Researcher: Which surface of ApaG from Anaeromyxobacter dehalogenans does this antibody Fv cover?

The target is: MSTAVTEGIEVTVRSTFRPERSEPGRFLFSYSVRVVNQGEAPAQLVSRHWIIVDANGEREEVVGDGVVGQQPHLEPGEHFEYTSFCVLKTPHGSMRGTYRMVRDDGQAFDATIAPFPLVVPGSLN

The starting design is: VH: EVQLVQSGAEVKKPGSSVKVSCKASGGNFRRDVISWVRQAPGQGLEWMGGIIIIWGYANYAQKFQGRVTITADESTSTAYMELSSLRSEDTAVYYCARAREFYLPIDSWGQGTLVTVSS VL: NFMLTQPHSVSESPGKTVTISCTRSSGSIRDNYIYWYQQRPGSAPTTVIYRNDKRASGVPDRFSGSIDSSSNSASLTISGLKTEDEADYYCQSYDIFDIILVFGGGTKLTVL

Predicted starting complex, target first:
Amino acid sequence: MSTAVTEGIEVTVRSTFRPERSEPGRFLFSYSVRVVNQGEAPAQLVSRHWIIVDANGEREEVVGDGVVGQQPHLEPGEHFEYTSFCVLKTPHGSMRGTYRMVRDDGQAFDATIAPFPLVVPGSLN
Amino acid sequence: EVQLVQSGAEVKKPGSSVKVSCKASGGNFRRDVISWVRQAPGQGLEWMGGIIIIWGYANYAQKFQGRVTITADESTSTAYMELSSLRSEDTAVYYCARAREFYLPIDSWGQGTLVTVSS
Amino acid sequence: NFMLTQPHSVSESPGKTVTISCTRSSGSIRDNYIYWYQQRPGSAPTTVIYRNDKRASGVPDRFSGSIDSSSNSASLTISGLKTEDEADYYCQSYDIFDIILVFGGGTKLTVL
């Protein structure tokens, strides 16, 4: 689990290993994201940038418009939740990144996604 | 724009296997999701499975689990679907279909490959 | 695991409006996008509507999509029907938990 607040935008992520969707060398993790606008002005999530690192130090980056095909516009106090997944070649690694947020006046900023672990239970000894 | 070109029609005997290819051009194959969808004569579209190429991760519809294998070769920008233990009910047109990401629409379809299973 | 249910066929006269329904059996349609595909005889399918209500490039304005959370259903609406609209139409959605793709059974549109 990770949480961070950037310019009133709180991003919380929880990850879960999916053993029923995994096999040796392909470890699937789901992650659930909650984005809350704790600020006083609206903001729209327009794009994402993920940095994914496995136990071998191999890095993959994912950049794309929106999240799960959406660009949620959050009024003050509103939230958006979604679930997605990634696959590692190793039984542990980490994810981190940013969401590009845009205010109604055109101001943009990157909301931080604080690093969170991806771990098969019992793989860290 | 991405274009998908599939291998040609095949006639197979019951109990054999077929491997259909799908060559992509005009995009970034590593970032693609390739699905395989079949259509038996007079029937609807049936998703068989797909591969998320960046993860090397294939998943299958339960009906086909154990009989279908979906793979991709990044060096040739080609996806493959192999269906084993063929029966007459597997006679269908097999399509490959591409999306940029799992949640995004299918935005390109191959021309289809007719597989006929008969003795 | 869920199903998408469509009527087997619909028909209407040229110039009129038709609506094709797609009902999701479980999980909220509000949380899961619906996509629509057109397939003419002898051809591969093509995308018509994505993300519930967005037209694919080159699709005429007379095609529109919508969802209704109360009935957990989506609709493809075709106004000003033309004979060239005669085709099979499929709705489709995803399942994040099983990482699968689900098609509806398809609807044959006849323009009389």

Modeller: It covers several strands and their neighbouring loops. Every structure and binding verdict here comes from a computed assessment of the interface, not from measurement. Numbering is sequential along each chain, and binder residues carry VH or VL.

Target L28, F85 and V87 form a hydrophobic patch under CDR-H2 and CDR-L3. Around it, VH R30 pairs with target E60, VH E101 with target R48, and VL D98 with target R21.

Researcher: What happens with VH R31→Y, G56→D and Y57→L together?

Modeller: The variant ranks worse than the starting design. Originally, VH R31 in CDR-H1 grazes target E61. In CDR-H2, the VH G56 backbone hydrogen-bonds to target R26, while VH Y57 bonds to the target R21 backbone and rests against R21, L28 and V87. The variant has no reliable placement, so contacts cannot single out a cause.

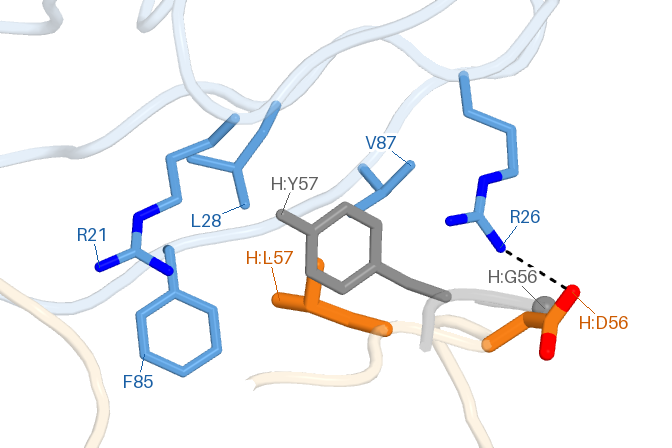
VH Y57→L and G56→D with target R21, R26, L28, F85 and V87, showing old side chains in gray, new ones in orange and target residues in blue. Only one of the repeated predictions is pictured each time, with dashes for its possible hydrogen bonds; the text follows the consensus of the predictions, so the two can differ.

Researcher: And VH R31→N with Y57→L?

Modeller: The modelled interface deteriorates. VH N31 makes no lasting contact, and VH L57 keeps target L28 and V87 but loses R21. Contacts appear elsewhere, including a salt bridge from VH R100 to target D65, while VH I52 leaves target F85.

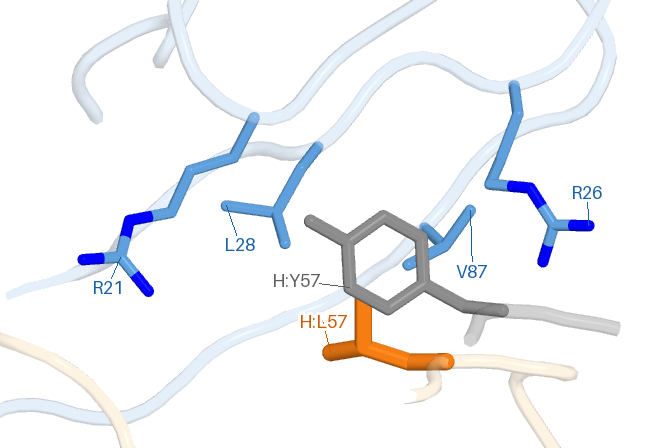
VH Y57→L beside target R21, R26, L28 and V87.

Researcher: What about VH R30→Y, F102→W and Y103→M?

Modeller: That ranks far lower. Tyrosine removes the charge that pairs VH R30 with target E60. In CDR-H3, VH F102 originally brushes target F85, and VH Y103 lies against target V68 and bonds to the T83 backbone. Losing those polar links may matter, but the new pose is uncertain.

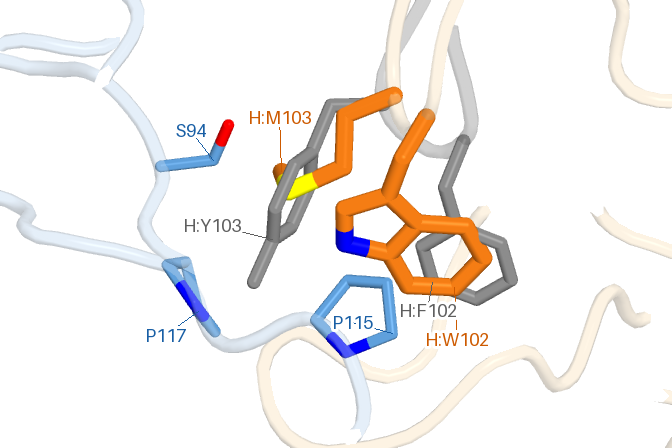
VH Y103→M and F102→W near target S94, P115 and P117, with the old binder laid onto the new pose.

Researcher: What does VH Y57→L do alone?

Modeller: It is predicted to destabilize the complex. Leucine touches target L28 and F85 but gives up R21 and V87. VL D98 also loses its salt bridge to target R21, and VH W55 shifts from target E60 and V62 toward F85. Tyrosine probably suits this edge of the patch because it offers both a ring for packing and a hydroxyl for hydrogen bonding.

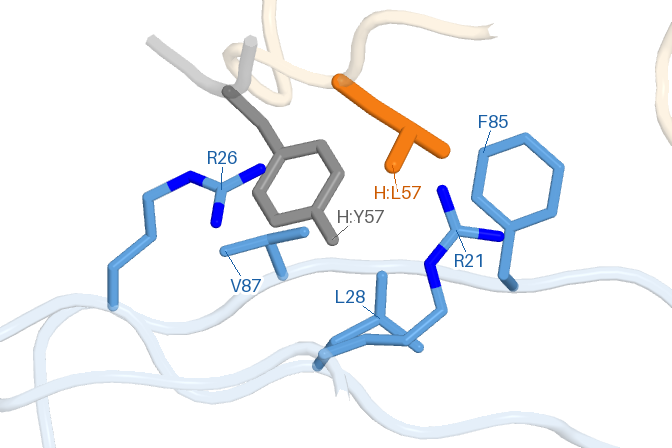
VH Y57→L among target R21, R26, L28, F85 and V87.

Researcher: How does VH E101→Y fare?

Modeller: The modelled interface deteriorates sharply. This CDR-H3 glutamate forms a salt bridge with target R48, which a bulky, neutral tyrosine cannot reproduce. The variant cannot be placed with confidence, but as a single mutation it suggests that the charge pair is important.

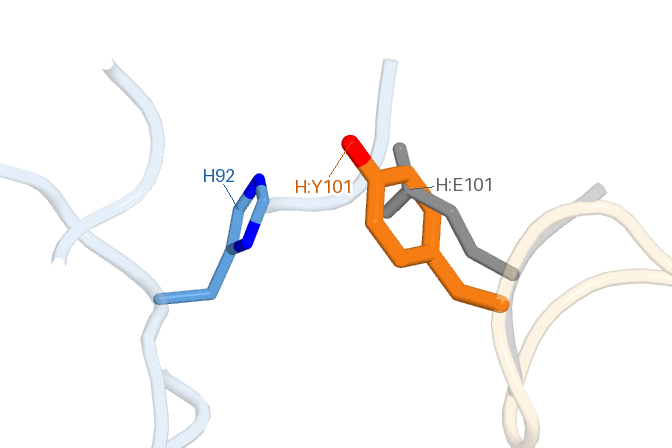
VH E101→Y near target H92, with the old binder superimposed on the new pose.

Researcher: What comes of VH G56→K and Y57→Q with VL F97→Q?

Modeller: They rank far worse. The original residues hydrogen-bond to target R26, R21 and R18, respectively, and the new contacts are unresolved. Lysine may be repelled by target R26, and glutamine lacks the ring of VH Y57, though these effects cannot be separated.

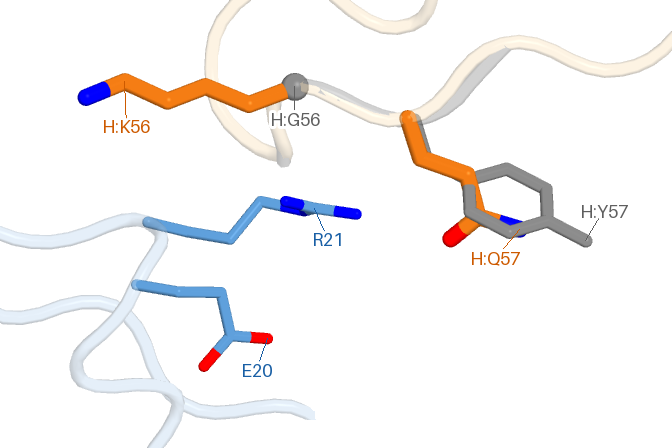
VH Y57→Q and G56→K near target E20 and R21, with the old binder overlaid on the new pose.

Researcher: And VH W55→Y with Y103→D?

Modeller: The pair is predicted to destabilize the complex greatly. VH W55 spreads across target I52, E60, V62, C86 and V87, and VH Y103 covers target V68. Both replacements are smaller, and aspartate brings charge to a nonpolar contact. Lost packing is plausible, although no dependable pose confirms it.

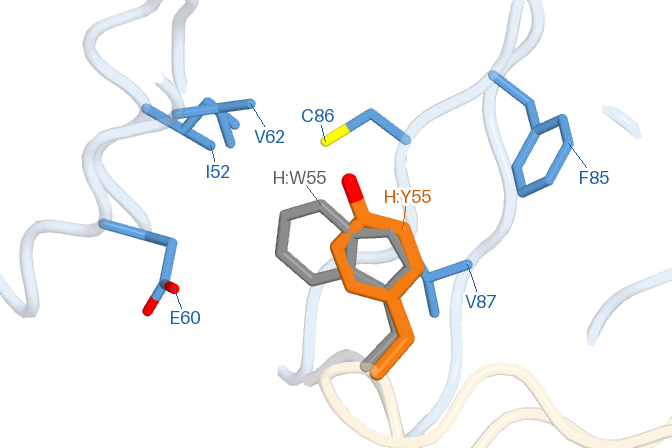
VH W55→Y with target I52, E60, V62, F85, C86 and V87.

Researcher: What about VH R31→K?

Modeller: It ranks slightly higher and becomes the best design so far. Arginine only skims target E61, and lysine has no persistent partner, so the contacts do not explain this small gain.

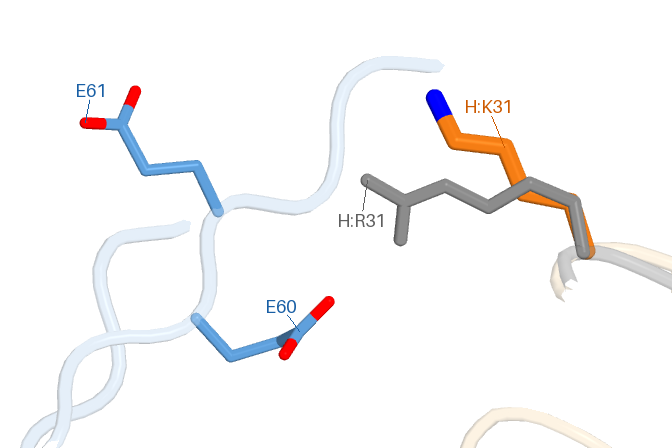
VH R31→K beside target E60 and E61.

Researcher: On that background, what do VH I54→R and G56→D do?

Modeller: The modelled interface improves greatly, and both mutations carry forward. VH I54 simply lies against target E60, whereas arginine keeps that contact, adds a salt bridge to it and reaches V62. VH D56 retains the backbone hydrogen bond to target R26 and adds a salt bridge there. CDR-H2 now seems to complement the charges it faces. VH G56→D also appears in an earlier, lower-ranking variant, but that one includes the unfavorable Y57→L.

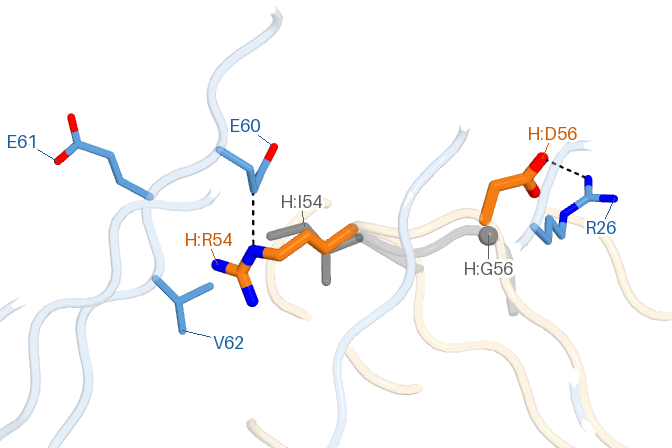
VH I54→R and G56→D with target R26, E60, E61 and V62.

Researcher: How about VH K31→R with VL R30→D and Y33→P?

Modeller: This ranks better, making it the best design so far. The restored VH R31 lightly touches target V63. In CDR-L1, VL position 30 has no stable contact before or after, and VL P33 sits against target G69 and Q70 as tyrosine does. Nearby, VL R51 gains a hydrogen bond to target Q71, VL Y94 bonds to the target V68 backbone, and VL I96 meets target S84, although VH R54 loses packing against target E60. VL may settle more snugly, but no individual mutation can take the credit.

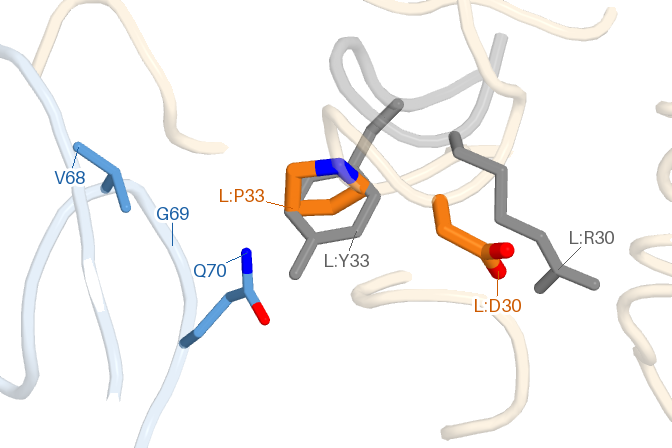
VL Y33→P and R30→D with target V68, G69 and Q70.

Researcher: What does VL N32→D change?

Modeller: The ranking is essentially unchanged, and the mutation is not kept. Neither residue engages the target steadily from this CDR-L1 position. VH gains packing against target E60 and R21, while VL loses contacts at target G69, Q70 and Q71, perhaps an even trade.

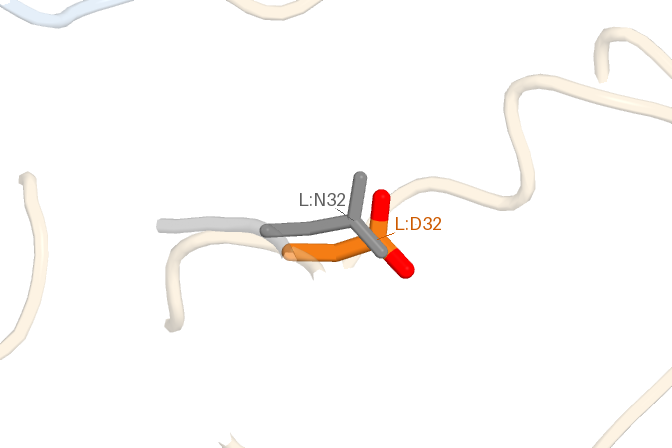
VL N32→D, with no target residue close enough to draw.

Researcher: And VH R54→Y with VL R51→Y?

Modeller: That ranks far below the best design so far. VH Y54 keeps the contacts with target V62 and the E61 backbone, but meets E60 through packing and a hydrogen bond instead of a salt bridge. In CDR-L2, VL Y51 stays against target G69 but loses the bond to Q71, and VL P33 leaves that loop. Either substitution could contribute.

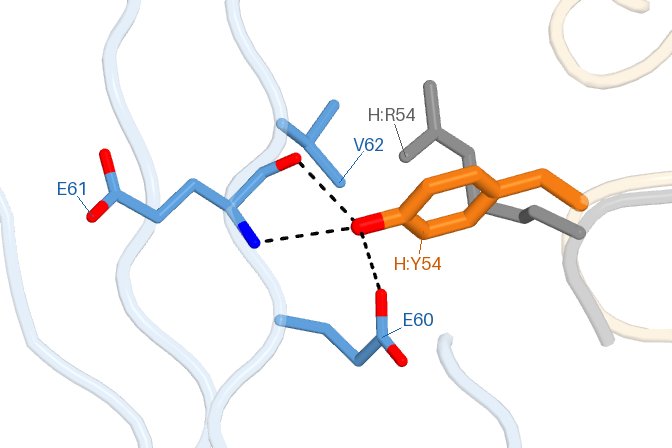
VH R54→Y beside target E60, E61 and V62.

Researcher: What happens with VH W55→M and E101→H plus VL D98→V?

Modeller: The modelled interface deteriorates severely. The mutations remove the ring lying on target F85, C86 and V87, along with the acids paired with target R48 and R21. The resulting pose is too uncertain to say what replaces them.

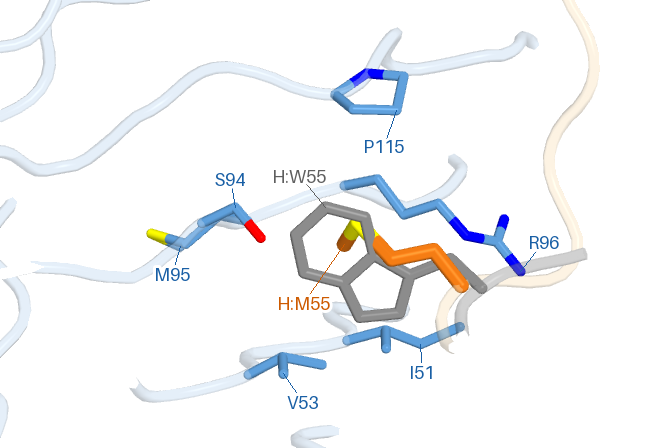
VH W55→M near target I51, V53, S94, M95, R96 and P115, with the old binder laid onto the new pose.

Researcher: What does VH R54→I do by itself?

Modeller: The reversion is predicted to destabilize the complex. Isoleucine touches target E60 but loses the salt bridge, the bond to the E61 backbone and the packing against V62. Neighbours adjust, with VH R31 taking up a bond to the target E61 backbone and VH N59 losing one to target R21. This isolates a benefit from arginine, probably through its charge and reach.

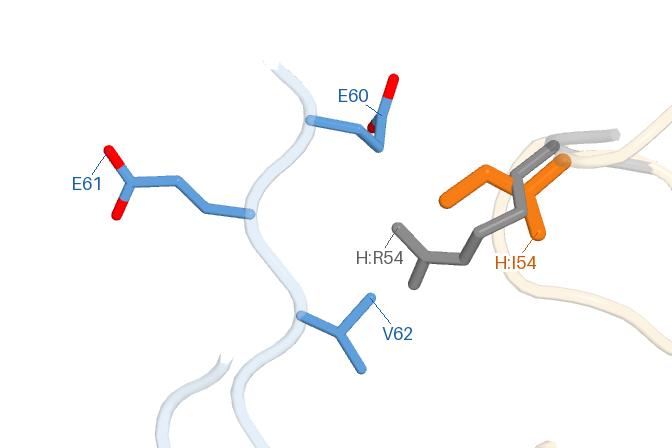
VH R54→I beside target E60, E61 and V62.

Researcher: And VH R54→N and Y57→V with VL D98→E?

Modeller: The variant ranks much lower. VH N54 only hydrogen-bonds to target E60, and VH R30 loses its salt bridge there too. VH V57 keeps target V87 but loses L28 and the R21 backbone. VL E98 preserves aspartate's links to target R21, which points toward the shorter VH side chains as the likelier cause.

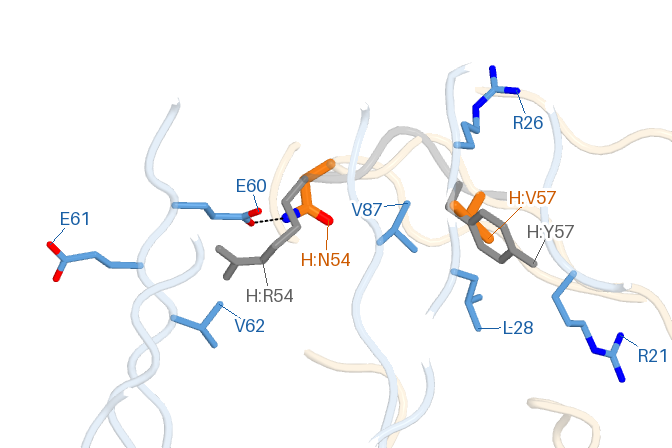
VH Y57→V and R54→N with target R21, R26, L28, E60, E61, V62 and V87.

Researcher: Which design ranks highest overall?

Modeller: The one carrying VH I54→R and G56→D with VL R30→D and Y33→P. It ranks far better than the start, and its interface is predicted with confidence.

Its sequence is: VH: EVQLVQSGAEVKKPGSSVKVSCKASGGNFRRDVISWVRQAPGQGLEWMGGIIIRWDYANYAQKFQGRVTITADESTSTAYMELSSLRSEDTAVYYCARAREFYLPIDSWGQGTLVTVSS VL: NFMLTQPHSVSESPGKTVTISCTRSSGSIDDNPIYWYQQRPGSAPTTVIYRNDKRASGVPDRFSGSIDSSSNSASLTISGLKTEDEADYYCQSYDIFDIILVFGGGTKLTVL

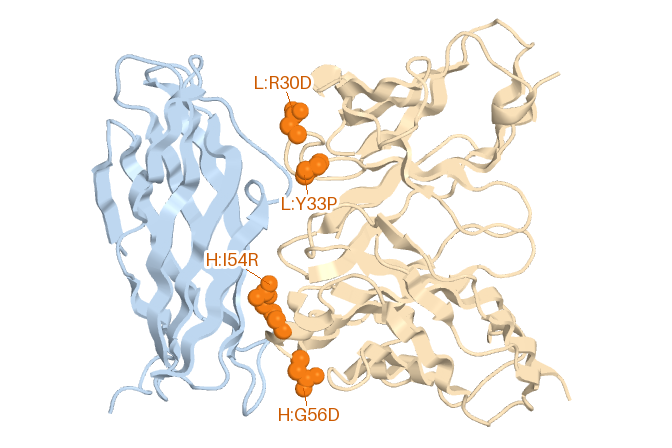
The whole final complex, with the target pale blue, the binder pale orange and side chains that differ from the start as orange spheres.

Researcher: What does this target want from a binder?

Modeller: The predictions favor a hydrophobic centre bordered by matched charges. VH I52, W55, Y57 and F102, with VL I96 and I99, cover the patch around target L28, F85 and V87. Single mutations give the clearest support for tyrosine at VH 57, arginine at VH 54 facing target E60, and glutamate at VH 101 facing target R48.

Evidence from combined mutations is less direct, but fits keeping VH R30 near target E60, acids at VH 56 and VL 98 for target R26 and R21, aromatics at VH 55 and 103, and VL R51 against the target loop at G69 and Q71. The predictions disfavor replacing the charged partners with neutral residues or shrinking the aromatic side chains, even when the substitute still touches the target.